Q: The target is a response regulatory domain-containing protein from Myxococcaceae: MASKNFLSSLVGRQPRAFGQPHRSHPAGAKTMLTFLFVDEDPRSLAALRRLVRDLPGGKRFARCVEEALALVKEEAPSVVVTGDLLPDGDGLGLLEQVRASHPRTACALHAVMPPLARDITWMDRAAPPSEVHALLRMLGIGAASMGSPR

The starting binder is a nanobody, numbered sequentially: DVQLVESGGGLVQPGGSLRLSCAASGFTSSLKLMGWFRQAPGKEREFIGAILVIGGSTYYAVSEKGRFTISRDNSKNTLYLQMNSLRPEDTAVYYCAAARLVSVHWMRESGYDYWGQGTLVTVSS

Folding the sequences together gives this model.
Amino acid sequence: MASKNFLSSLVGRQPRAFGQPHRSHPAGAKTMLTFLFVDEDPRSLAALRRLVRDLPGGKRFARCVEEALALVKEEAPSVVVTGDLLPDGDGLGLLEQVRASHPRTACALHAVMPPLARDITWMDRAAPPSEVHALLRMLGIGAASMGSPR
Amino acid sequence: DVQLVESGGGLVQPGGSLRLSCAASGFTSSLKLMGWFRQAPGKEREFIGAILVIGGSTYYAVSEKGRFTISRDNSKNTLYLQMNSLRPEDTAVYYCAAARLVSVHWMRESGYDYWGQGTLVTVSS
Repeated sequence: MASKNFLSSLVGRQPRAFGQPHRSHPAGAKTMLTFLFVDEDPRSLAALRRLVRDLPGGKRFARCVEEALALVKEEAPSVVVTGDLLPDGDGLGLLEQVRASHPRTACALHAVMPPLARDITWMDRAAPPSEVHALLRMLGIGAASMGSPR
Repeated sequence: DVQLVESGGGLVQPGGSLRLSCAASGFTSSLKLMGWFRQAPGKEREFIGAILVIGGSTYYAVSEKGRFTISRDNSKNTLYLQMNSLRPEDTAVYYCAAARLVSVHWMRESGYDYWGQGTLVTVSS
């Protein structure tokens, strides 16, 4: 294997999707990077929406487990970030369901305390916006570089 | 329960290259993120870059643009830092770090659970 995939270190270089087969999708953003943000608090979602506006990729929002799973069924997200407490379940339970059906989706928990499961990224609610932005950019780049639809 | 040992440091002339290695041992299957930091005399420890263990994506501090490359050999549990075009201001102790959890703190010391003892790189004519 080529041990020098260092070009992956060039941040933000994903081109627009091209070579798309897309009879079933509107507008040619096939395999586009997408984030799903889930939180019961609409103020938290509004803050996240503003914070991530400049990141590449689509952004979708849900306020409960049921809404989140419906969006996942419509189109598998690249990254899911969820609060830990939702009106109809907990965020870790949501992430377990997402990983079971979409093992390539990067999963993060937005919570005061870190998750016990170590394959879930922790987005600390106390973190300043610049650090949250940097984490979300990192997760997006990681998800884009894994890249193939399956 | 995880140990990190850096090697490959030494004296190198300006413009030269050097590859650092970090051998990880112990319960390495728990690691999710690995990174490189450095500390010049009298300065705080500075983030250089990191690699996600799953997927292998790499991330670098803006100041290291293009001169340094991070890679990892999964079969040997070894992290590498390839440094090119070295300058006297690159003189520092270089540290390998690893974390069991990826978090917002991935560019900070507090984001990492395990640290090596460091390897000295001196860039001098």

A: Every structure and outcome here reflects a computed prediction of the interface, not a laboratory measurement.

Q: Is the binder's Lys32Asn change, in CDR1, worth pursuing?

A: Not for binding, which is predicted to stay about the same. Lysine rests against target Arg118, while asparagine hydrogen-bonds to that residue's backbone, apparently an even trade. The starting design remains the template.

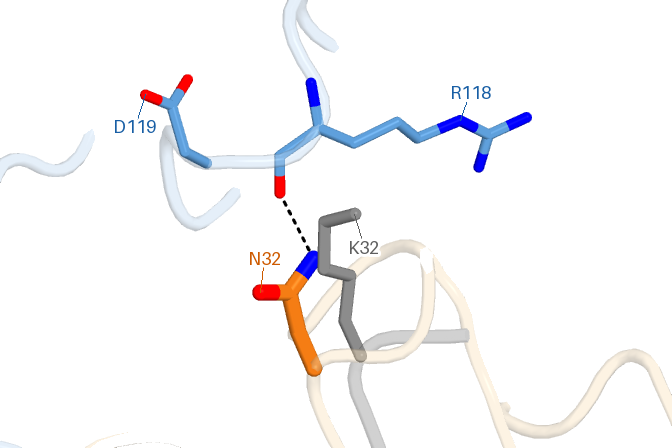
Lys32Asn near target Arg118 and Asp119, with the old side chain gray, the new one orange and target residues blue. These views use one predicted model apiece and draw its polar contacts as dashes; some don't hold up in repeat predictions, and the text doesn't count them.

Q: Gain, loss or no change from Ser57Phe in CDR2?

A: A large predicted loss. Serine hydrogen-bonds to target Ser145, whereas this candidate has no reliable placement. Phenylalanine lacks the hydroxyl and may be too bulky here.

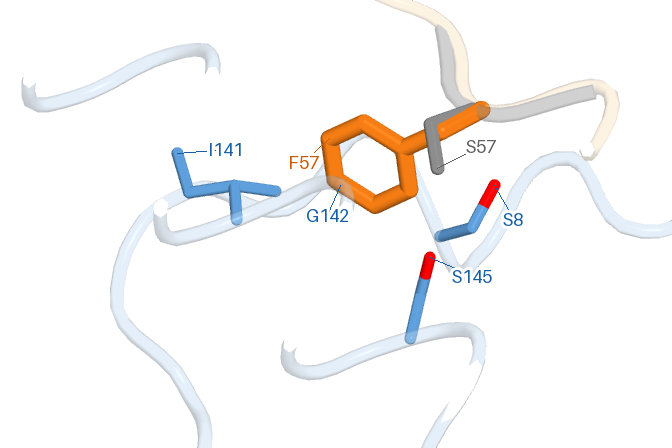
Ser57Phe laid onto the template's pose, near target Ile141, Gly142 and Ser145.

Q: What does Leu101Val, in CDR3, do to binding?

A: Predicted binding weakens. Leucine lies against target Arg118 and Trp122; with valine, the docking becomes uncertain. The shorter side chain may not reach those partners.

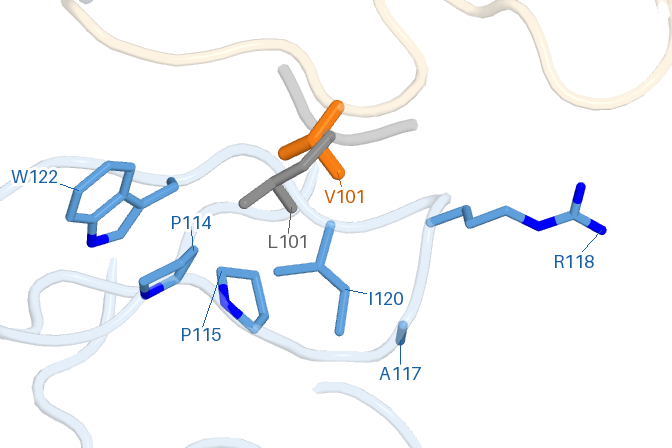
Leu101Val beside target Pro115, Arg118 and Trp122.

Q: Is Tyr59Ile, in CDR2, an upgrade?

A: No, a steep predicted downgrade, with no dependable binding arrangement. Tyrosine contacts target Met138 and Ile141 and hydrogen-bonds to the backbone of Met138 and Gly142. Isoleucine offers that helix neither a ring nor a hydroxyl.

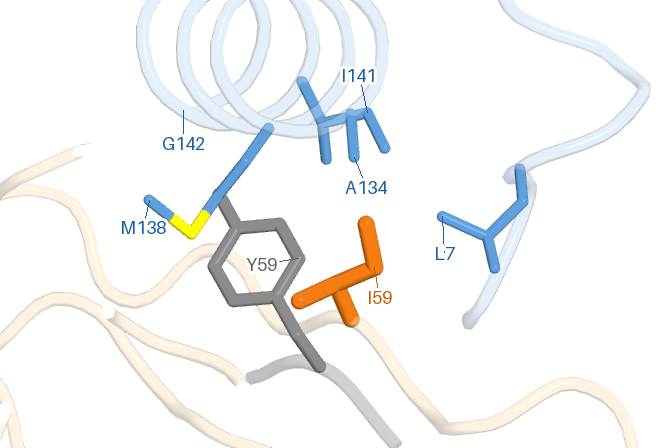
Tyr59Ile with target Met138, Ile141 and Gly142.

Q: Is the Leu101Arg candidate worth pursuing?

A: No, it is predicted to bind worse. The binder shifts, and arginine trades leucine's contact with target Trp122 for packing and a backbone hydrogen bond at Pro115. Its positive charge also sits near target Arg118, a likely penalty.

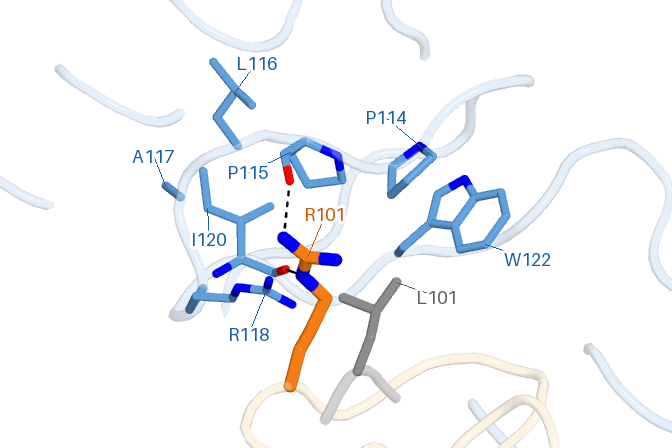
Leu101Arg among target Pro115, Arg118 and Trp122.

Q: Gain, loss or no change from Tyr59Trp?

A: A large computed loss. Tyrosine's hold on the target helix gives way to an uncertain placement, suggesting that an aromatic ring alone is not enough.

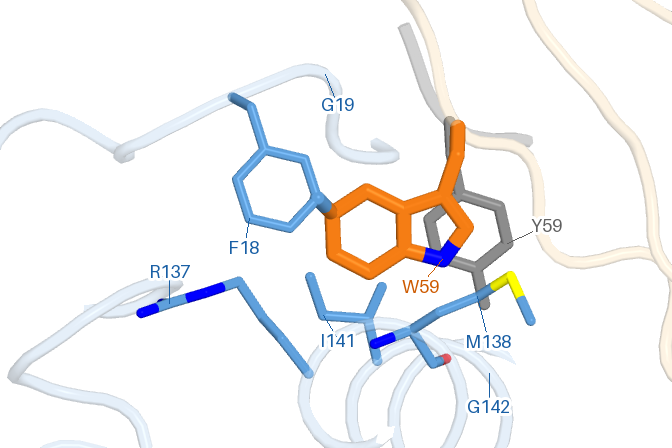
Tyr59Trp near target Arg137, Met138 and Ile141.

Q: What consequence does Leu101Glu have?

A: Modelled binding becomes much weaker. An acid might seem suited to target Arg118, but no convincing complex emerges. Charge probably fits poorly where leucine meets target Trp122.

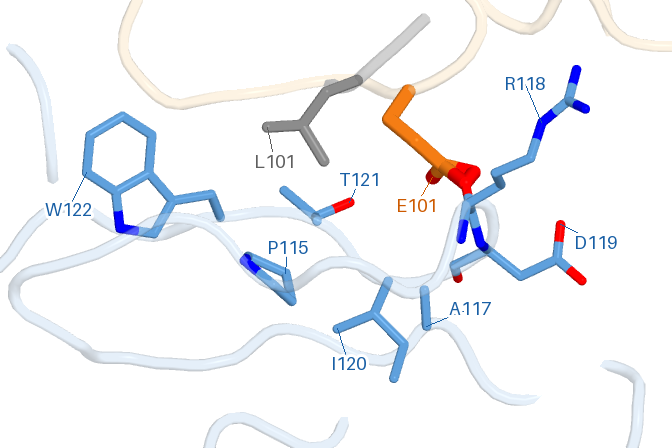
Leu101Glu beside target Arg118, Asp119 and Trp122.

Q: Is Leu101Phe an upgrade?

A: No, a major predicted downgrade, with the docking unresolved. Phenylalanine is hydrophobic like leucine, so shape seems to matter too beside target Arg118 and Trp122.

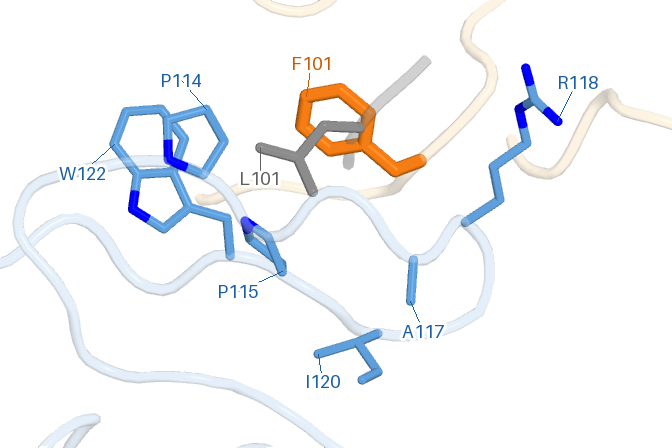
Leu101Phe with target Pro115, Arg118 and Trp122.

Q: Is Val104Met, in CDR3, worth pursuing?

A: No, it is expected to bind far worse. Valine pairs backbone to backbone with target Trp122 and nestles among Met123, Ala127, Glu131, Val132 and Leu135. Methionine yields no trustworthy pose, perhaps because it overfills that pocket and disturbs the pairing.

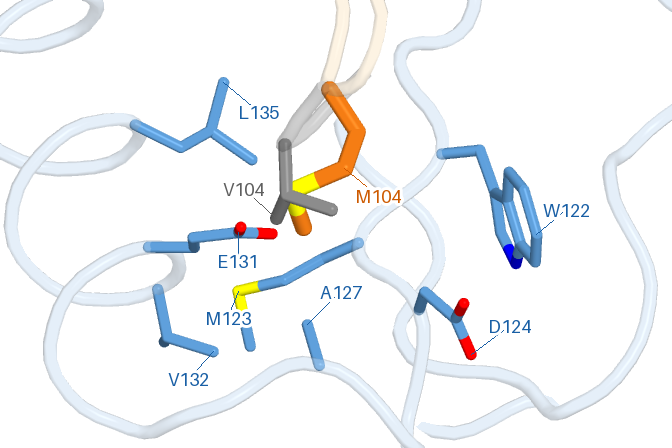
Val104Met amid target Trp122, Met123, Val132 and Leu135.

Q: Gain, loss or no change from Ile54Lys in CDR2?

A: A predicted gain. Isoleucine has no consistent partner, while lysine lies against target Met146. Its long hydrocarbon stem plausibly supplies packing while the charged tip stays in water. This candidate becomes the template.

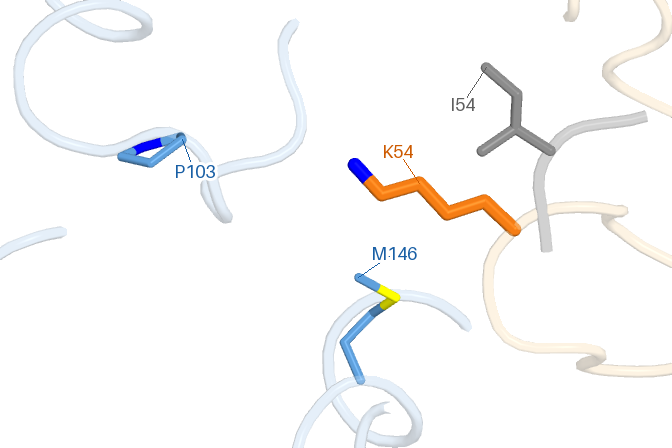
Ile54Lys near target Pro103 and Met146.

Q: How does Thr58Ile, in CDR2, affect the new template?

A: Predicted binding weakens. Threonine only grazes target Gly12 and Arg13, and isoleucine makes no lasting contact. Such faint contacts do not explain the loss.

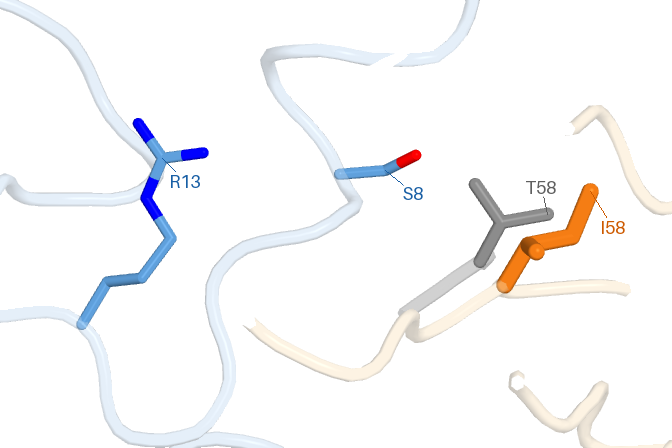
Thr58Ile with target Ser8 and Arg13.

Q: Is Arg100Lys, in CDR3, an upgrade?

A: No, more of a sidegrade in the prediction. The binder's arginine sits near the similarly charged target Arg118, which lysine just brushes. The positive charge remains, which may be why little changes. The template keeps Arg100.

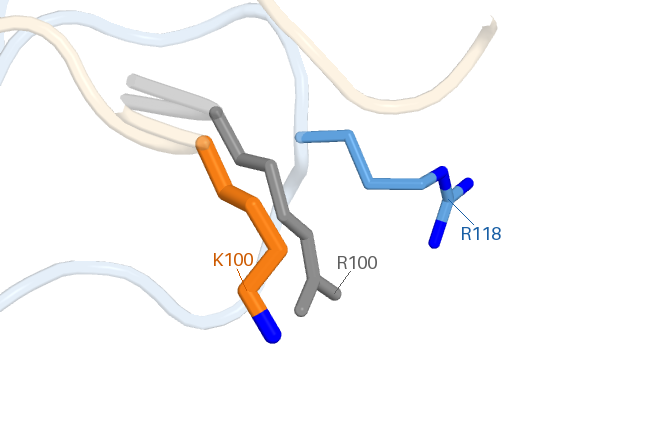
Arg100Lys beside target Arg118.

Q: Is Leu101Tyr worth pursuing?

A: No, predicted binding is far worse. In this template leucine touches target Pro115 and Trp122, while tyrosine leaves the binder's position in doubt. As with phenylalanine, a rigid ring seems a poor fit.

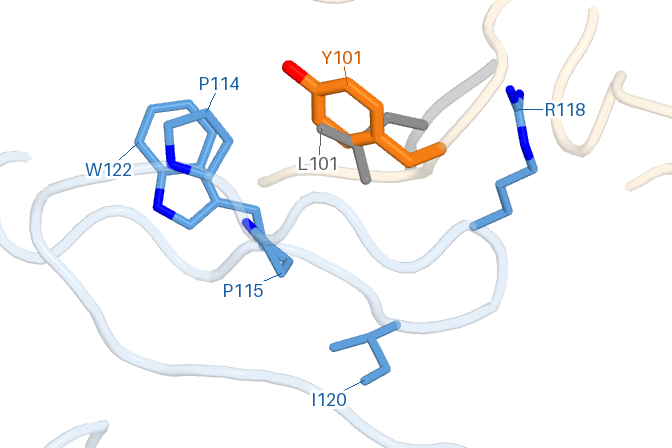
Leu101Tyr among target Pro115, Arg118 and Trp122.

Q: Gain, loss or no change from Tyr59Trp, now alongside Lys54?

A: Again a large predicted loss, with no settled docking. The bigger ring probably cannot reproduce tyrosine's fit against target Met138 and Ile141, and the binder's Lys54 does not compensate.

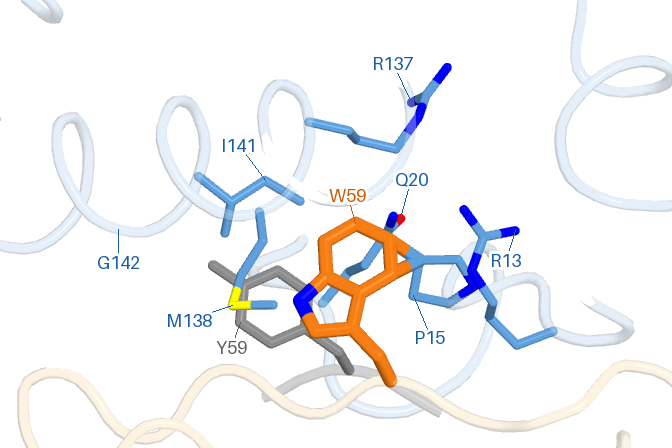
Tyr59Trp with target Met138, Ile141 and Gly142.

Q: What does Tyr59Gln do to binding?

A: It becomes much weaker in the prediction. Glutamine still touches target Met138 but loses tyrosine's backbone hydrogen bonds and Ile141 contact. The binder shifts, its Ser57 leaving target Ser145 for Met138 and Ile141. Together with isoleucine and tryptophan, this suggests that tyrosine's particular shape matters, perhaps with its hydroxyl.

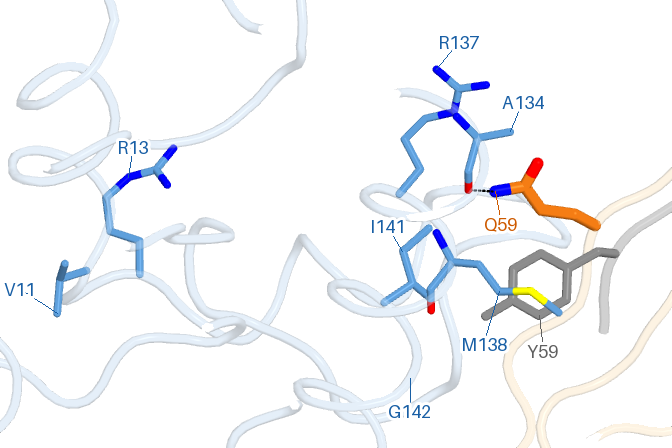
Tyr59Gln near target Met138, Ile141 and Gly142.

Q: Is Val104Leu an upgrade?

A: No, a severe computed downgrade. Valine sits among target Met123, Ala127, Glu131 and Leu135, but the leucine candidate cannot be placed reliably. As with methionine, the pocket appears too tight for a longer side chain.

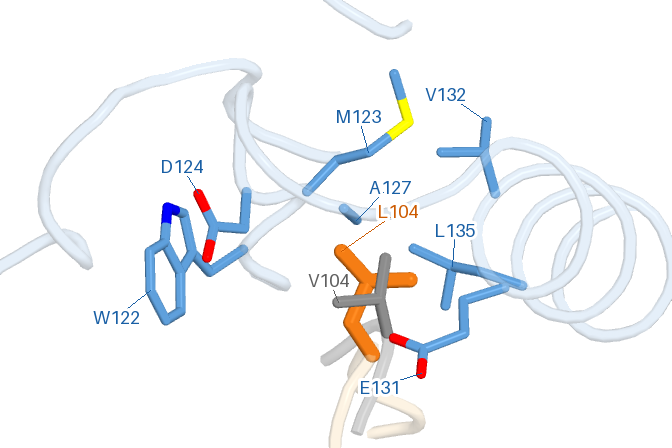
Val104Leu amid target Met123, Ala127, Glu131 and Leu135.

Q: Is Met107Ile, in CDR3, worth pursuing?

A: No, it is predicted to bind far worse. Methionine touches target Phe6 and Leu10; isoleucine keeps both and adds Leu7, so the contacts do not account for the drop. Branching near the backbone might strain the loop.

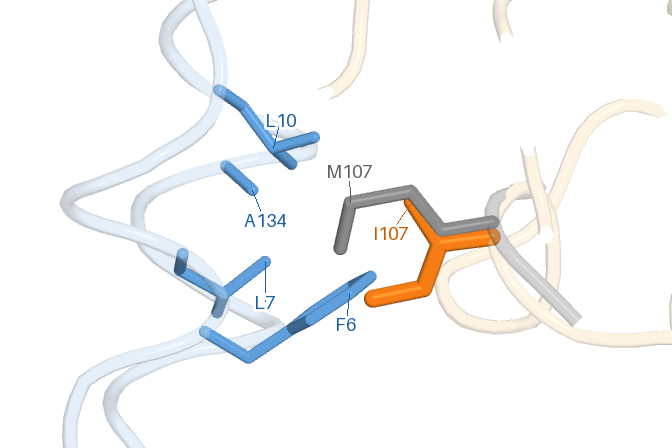
Met107Ile beside target Phe6, Leu7 and Leu10.

Q: Gain, loss or no change from Trp106Phe in CDR3?

A: A large predicted gain. In the template, tryptophan rests only on target Met138, while phenylalanine also meets Ala134 and Leu135. The smaller ring may seat better on this hydrophobic helix face.

The binder moves as well. Its Ser57 exchanges the hydrogen bond to target Ser145 for one to the Met138 backbone and gains contact with Ile141. Its Tyr59 picks up target Ala134 but gives up Ile141 and the Met138 hydrogen bond. This candidate becomes the template.

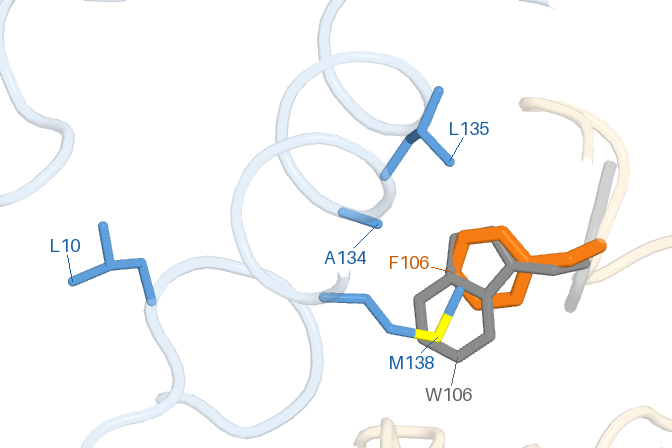
Trp106Phe with target Ala134, Leu135 and Met138.

Q: Which design comes out best overall?

A: The one carrying Ile54Lys and Trp106Phe, with a confidently modelled interface and far better predicted binding than the start: DVQLVESGGGLVQPGGSLRLSCAASGFTSSLKLMGWFRQAPGKEREFIGAILVKGGSTYYAVSEKGRFTISRDNSKNTLYLQMNSLRPEDTAVYYCAAARLVSVHFMRESGYDYWGQGTLVTVSS

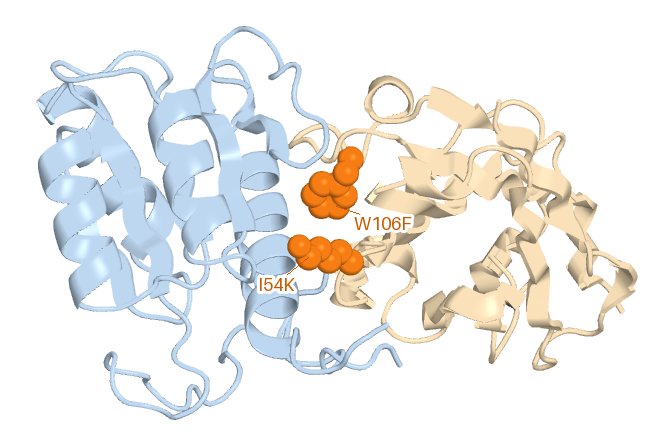
The whole final complex, target pale blue and binder pale orange, with the changed side chains Lys54 and Phe106 as orange spheres.

Q: What does this target want from a binder?

A: The predictions favor a CDR3 that pairs with the target's strand at Trp122, through the backbones of binder Val102 and Val104, and covers the neighboring helix. Position 104 suits a compact valine, and 106 suits phenylalanine over tryptophan against target Ala134, Leu135 and Met138. In the best design, binder His105 also hydrogen-bonds to target Asp124 and binder Arg108 forms a salt bridge with target Glu131, though no candidate tests either.

In CDR2, they favor a small, polar serine at 57 and tyrosine at 59 along the same helix, with lysine at 54 reaching target Met146. Binder Leu101 and Met107 are also preferred to every replacement tried, although Leu101 is not among the best design's steady contacts. Positions 32 and 100 tolerate the changes tried, without benefit.

The predictions disfavor a bulky ring at 57, longer side chains at 104, isoleucine at 58 or 107, shorter, charged or aromatic residues at 101, and isoleucine, tryptophan or glutamine at 59. Across this surface, a matching shape appears to count for more than added bulk or hydrophobicity.